Student: The target is diadenosine tetraphosphate (Ap4A) hydrolase from Actinomycetota, possibly one domain of it: MDDVTGCLACDLTAGRAAVPGGRVHQTPHWVVEHCVGPLGVGTLIVKPLRHVVQVAELTEGESAELGPLLRRTGSAVTALTSPEQVYVCLWSHAGGRPGHIHFVVQPVRREDMNGHEQFGPALQLAMFQAGRTPDPQAVTAFVGRVRDHLAAQPS

The starting design is a 73-residue minibinder: GRRRREMIAYLRRQKRLSLSMRRSLRRRLARLQASPEPGSPEARFEIEMIYDFLDFLPATLASIDAQLAALGA

Where do they meet?

Tutor: Binder helix 1 lies against target L125 and Q129. Helix 2 crosses a largely hydrophobic surface, including target V36, P38, W91 and F128, and reaches the polar D11 and H93 at its edges. All structures and binding effects here are computed estimates, untested by experiment.

Student: Assume the first step introduces the binder swaps E42F, R44W and E46W. Is binding predicted to drop?

Tutor: Yes, sharply, and no reliable pose emerges. Binder R44 forms a salt bridge with target D11 and a hydrogen bond to the target G6 backbone, while the two glutamates touch target V36, T133, P38 and F128. Lost charge or added aromatic bulk could be responsible.

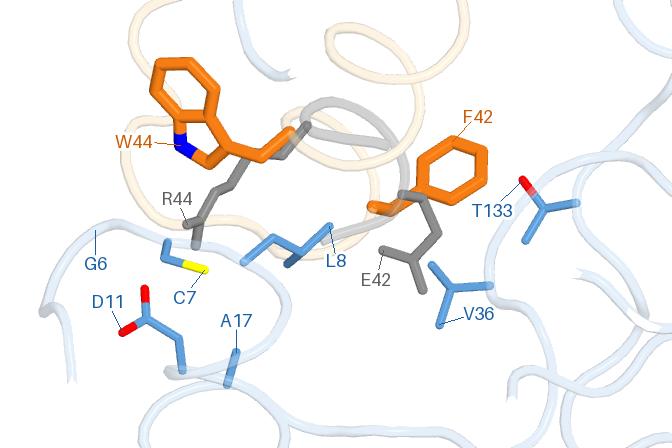
R44W and E42F near target G6, D11, V36 and T133, with old side chains gray, new ones orange and target residues blue. Each close-up shows one of several predicted models, with close polar atoms joined by dashes; the description keeps to bonds found in a majority of the models.

Student: True or false: F45L, D52L and F53S together strengthen predicted binding.

Tutor: False; it gets far weaker, with placement uncertain. Binder F45 covers the target loop around V36, binder D52 meets target H93, and binder F53 rests on target W91 and L125. Serine probably cannot replace that ring, though no swap is isolated.

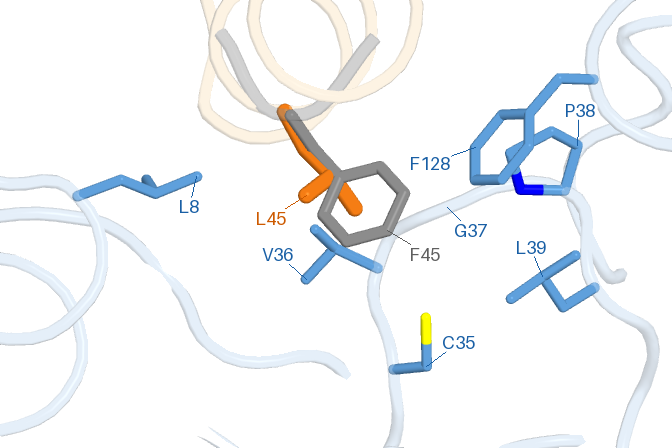
F45L beside target V36, P38, L39 and F128.

Student: Does E42W alone raise, lower or preserve binding?

Tutor: It lowers predicted binding greatly. Binder E42 fits against target V36 and T133, whereas the variant has no dependable pose. Tryptophan may be too large for this spot.

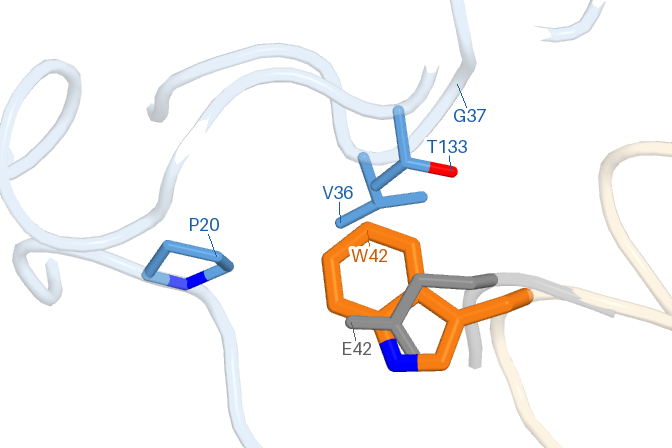
E42W near target V36 and T133.

Student: Is the variant with P41L, E48H and M49G worse than the running best?

Tutor: Yes, it is predicted to be worse, and its contacts are unclear. Binder P41 touches target A17, binder E48 only grazes the surface, and binder M49 lies on target W91 and F128. Glycine removes that side chain and may also loosen the helix.

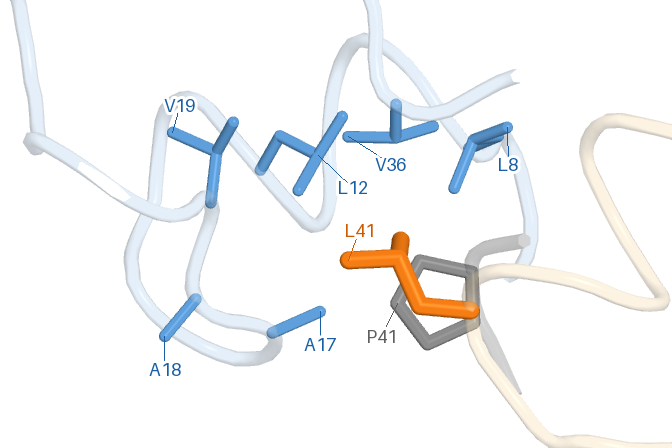
P41L near target L12 and A17.

Student: Suppose we introduce D52Y. Is binding expected to fall?

Tutor: No, it is expected to stay about level. The side chain trades target H93 for target W91, perhaps an even exchange. The starting design remains the running best.

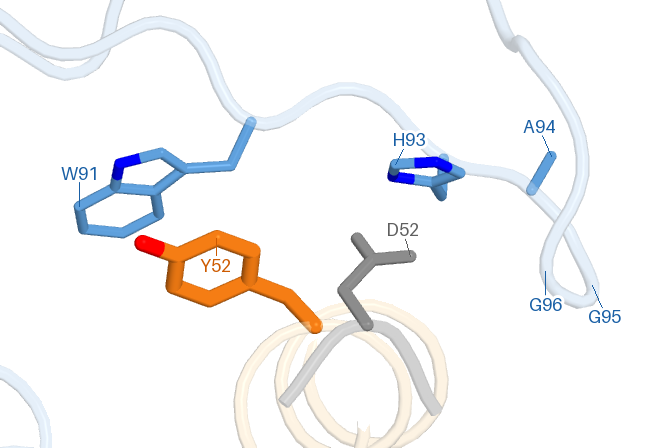
D52Y beside target W91 and H93.

Student: True or false: F45A with L54F strengthens binding.

Tutor: True, predicted binding improves, and both swaps carry forward. Binder F45 spans target C35 through L39 plus F128, while alanine keeps only target V36. Binder position 54 makes no lasting contact either way. A smaller residue may let the helix settle against the loop, but the pair shares the credit.

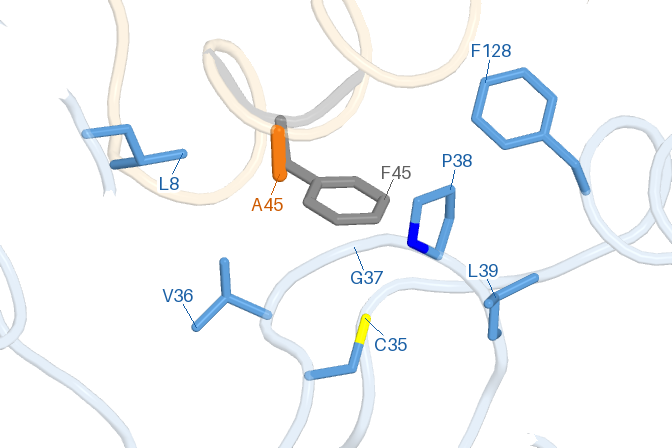
F45A against target C35 through L39 and F128.

Student: Does M21D raise, lower or preserve binding?

Tutor: It raises predicted binding and joins the running best. Methionine touches target L125 and A126; aspartate keeps only L125, and binder F56 gains contact with target W91. A short, polar side chain may suit this edge and let the helices sit differently.

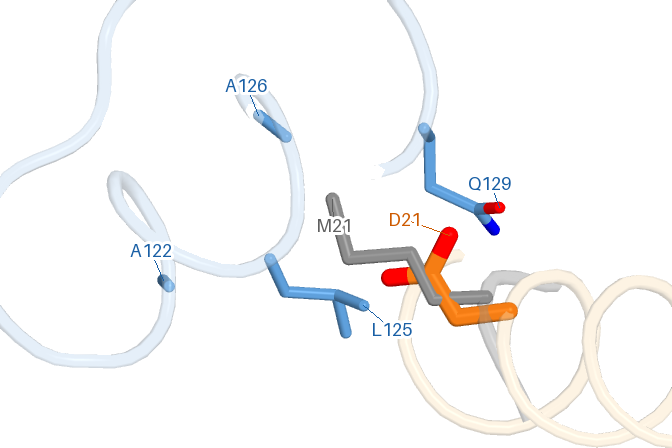
M21D near target L125, A126 and Q129.

Student: Is the R28K and E46Q variant worse than the running best?

Tutor: Yes, far worse by prediction. Lysine keeps arginine's packing and backbone hydrogen bond with target F128 but loses the bond to target Q129. Glutamine still meets target P38 and F128. Elsewhere, binder A45 and D55 lose target V36 and H93, respectively. Arginine's branched tip or glutamate's charge may help position the helices.

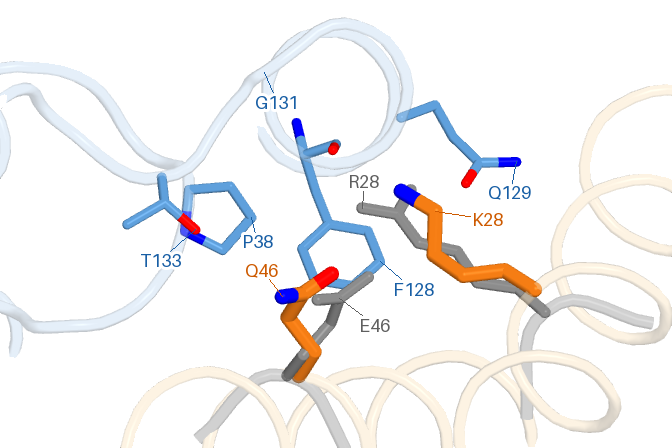
R28K and E46Q around target P38, F128 and Q129.

Student: Assume D21E, E42A and E48Q go in. Is binding predicted to drop?

Tutor: Yes, steeply. Binder E21 adds a hydrogen bond to target Q129 and binder A42 still touches target T133, but binder Q48 nearly leaves target L8. Binder F56 moves from target W91 to A122, among other shifts. New contacts apparently fail to offset the disturbance, though the responsible swap is unclear.

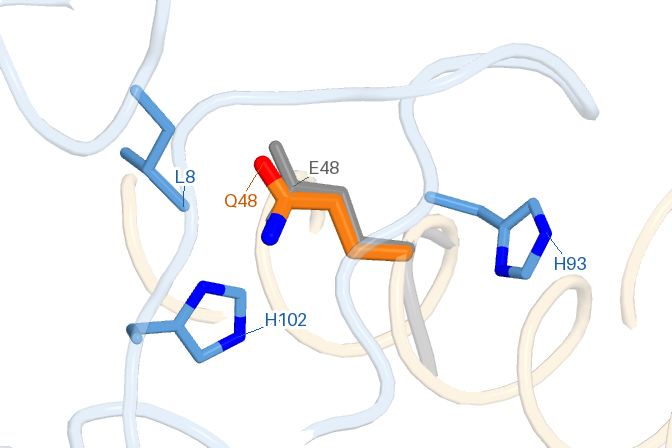
E48Q near target L8, H93 and H102.

Student: True or false: G1S, R28Q and F56V strengthen binding.

Tutor: False; modeled binding gets weaker. Binder position 1 has no stable contact. Glutamine still touches target F128 but lacks arginine's hydrogen bonds, and valine gives up the ring's hold on target W91 and P121. Either loss could matter.

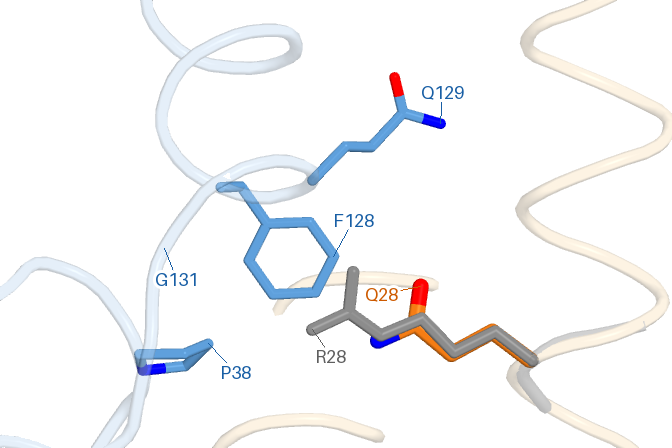
R28Q beside target F128 and Q129.

Student: Do R28P and A45I raise, lower or preserve binding?

Tutor: They lower predicted binding severely, leaving no trustworthy pose. Proline cannot make arginine's bonds to target F128 and Q129, and it tends to break helices. Branched isoleucine may also crowd target V36, where alanine fits.

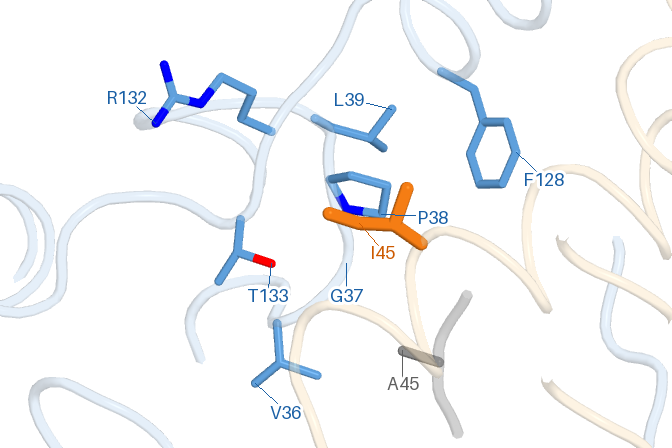
A45I near target V36 and P38, with the variant laid onto the earlier design's pose.

Student: Is the L25F variant worse than the running best?

Tutor: Yes, it is predicted to be much worse. Like leucine, the ring touches target L125 and F128, and it adds target Q129, which also bonds to binder D21. However, binder D55 loses target H93, and binder F56 loses target W91 and P121. Extra bulk here may lever helix 2 away.

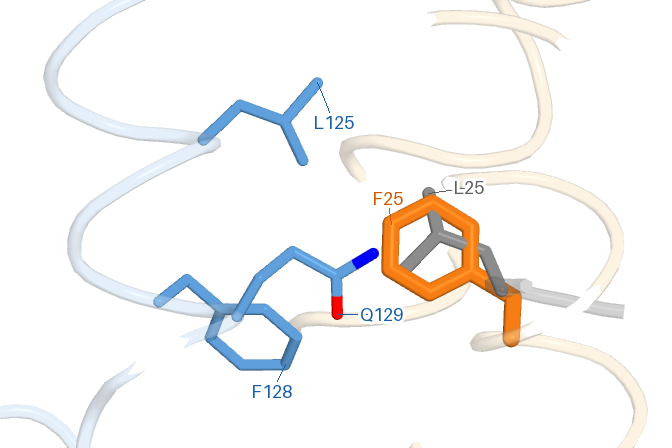
L25F against target L125, F128 and Q129.

Student: Suppose the next step is I50L. Does predicted binding fall?

Tutor: Yes, a long way. Both isomers touch target F128. Binder F56 loses target W91, while binder D21 gains a hydrogen bond to target Q129. These small shifts do not explain so large a drop, though side-chain shape may matter.

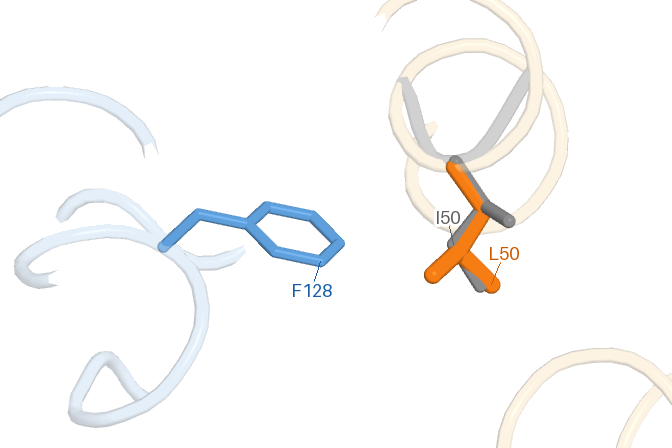
I50L beside target F128.

Student: True or false: Y51L with F56M strengthens binding.

Tutor: False; predicted binding is far weaker, and the pose is unresolved. Binder Y51 lies on target G95 and G96, and binder F56 on target W91 and P121. Flat rings probably cover these surfaces better than aliphatic chains do.

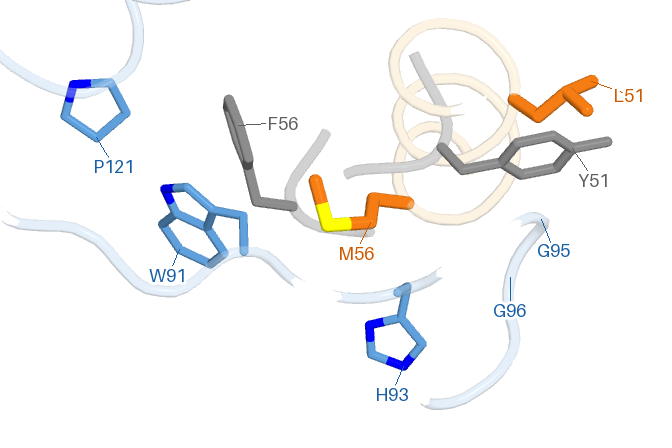
Y51L and F56M near target W91, G95, G96 and P121.

Student: Do R44F and E46W raise, lower or preserve binding?

Tutor: They lower it greatly in the prediction, with no convincing placement. Phenylalanine cannot reproduce arginine's links to target D11 and G6, and tryptophan may overfill glutamate's space by target P38 and F128.

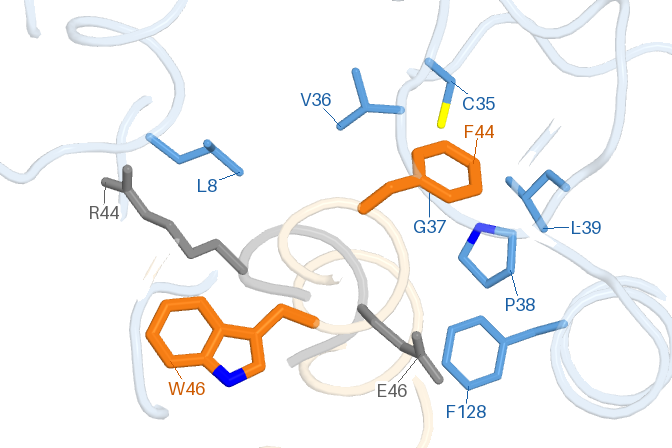
R44F and E46W near target L8, P38 and F128, with the variant laid onto the earlier design's pose.

Student: Is the variant with Q14L, E42A and P58K worse than the running best?

Tutor: No, it is predicted to be better, and all three carry forward. Binder position 14 stops grazing target Q118, binder position 42 eases off target T133, and binder position 58 remains without a steady partner. Elsewhere, binder D21 bonds to target Q129, binder P41 moves from target A17 to L12, and binder F56 gains target A122. Removing proline may steady helix 2. E42A also appears in an earlier losing combination, so it cannot simply take the credit.

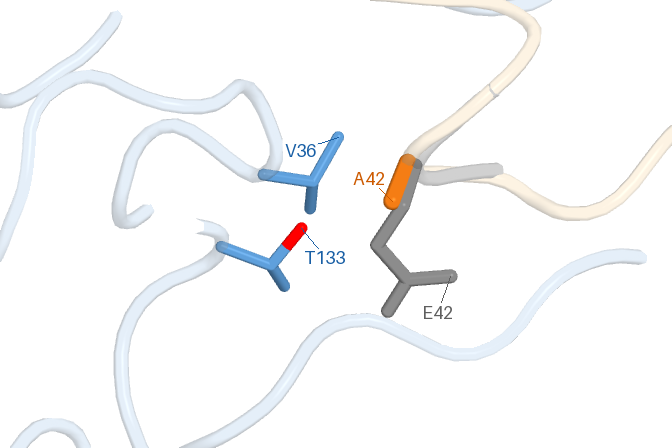
E42A near target V36 and T133.

Student: Assume L17K is introduced. Is binding predicted to drop?

Tutor: No, it stays roughly level, so the swap is not kept. Leucine has no stable contact and lysine only brushes target Q118, suggesting a peripheral position. Binder P41 loses target L12 at little apparent cost.

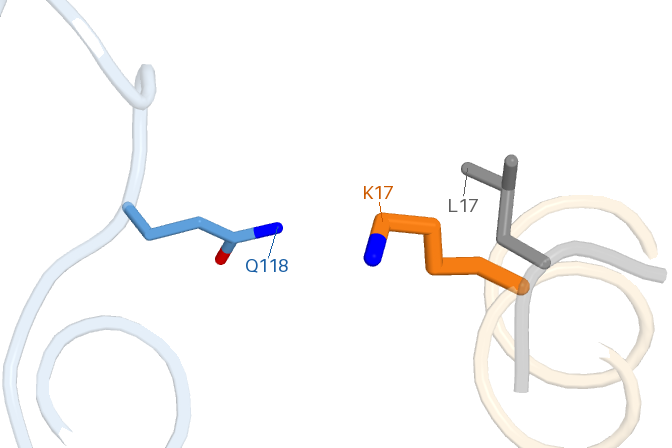
L17K near target Q118.

Student: True or false: D21N with D52L strengthens binding.

Tutor: False; computed binding weakens. Asparagine preserves the contacts with target L125 and Q129. Leucine keeps target W91 but loses the packing and hydrogen bonds that binder D52 now makes with target H93. Binder E48 also shifts from target L8 toward A94 and G95. The lost bonds may matter, but tyrosine is tolerated here in the starting design, and both swaps remove a charge.

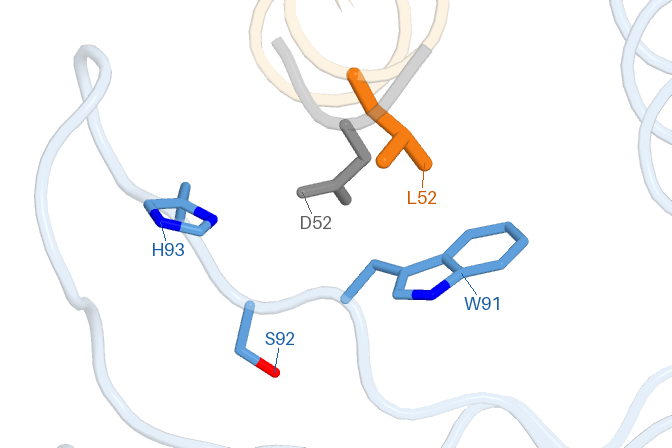
D52L beside target W91, S92 and H93.

Student: Do E37D, A45F and F56A raise, lower or preserve binding?

Tutor: They lower predicted binding. Binder position 37 has no lasting contact. The restored ring spreads beyond target V36 to target residues including L8, C35 and L39, while binder A56 abandons target P121, A122 and L125. Binder E48 and L57 also lose target L8 and L125, respectively. Broader contact at the loop apparently does not repay these losses.

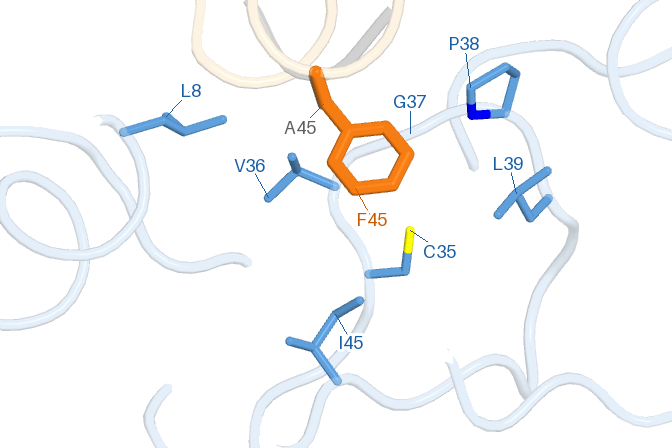
A45F against target L8, C35, V36 and L39.

Student: Which design comes out best overall?

Tutor: The one carrying Q14L, M21D, E42A, F45A, L54F and P58K, which has a confidently modeled interface and is predicted to bind far better than the start: GRRRREMIAYLRRLKRLSLSDRRSLRRRLARLQASPEPGSPAARAEIEMIYDFFDFLKATLASIDAQLAALGA

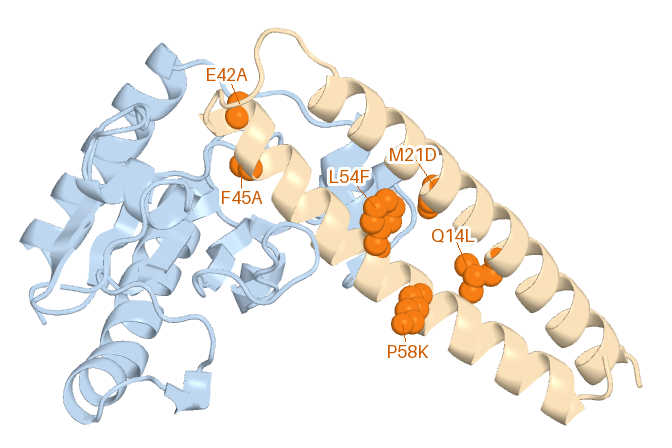
The final complex, with the target pale blue, the binder pale orange and side chains that differ from the start as orange spheres.

Student: What does this target want from a binder?

Tutor: The predictions favor a closely fitted hydrophobic center, with binder L25, M49, I50 and F53 gathered around target L125 and F128. Even L25F or I50L alone is costly. They also favor rings at binder 51 and 56, lying on the target's G95 and G96 loop and its P121 to L125 helix.

Around that center, the favored design is polar: binder R44 pairs with target D11, binder D52 bonds to target H93, binder D21 and S24 meet target Q129, and binder R28 and E46 lie against target F128. Small residues at binder 42 and 45 appear to suit the surface near target V36. Many of these preferences come from combined swaps and remain tentative. Overall, the predictions favor avoiding bulky aromatics at binder 42, 44 and 46, new proline or glycine within the helices, and added bulk that gains local contact while dislodging the rest of the interface.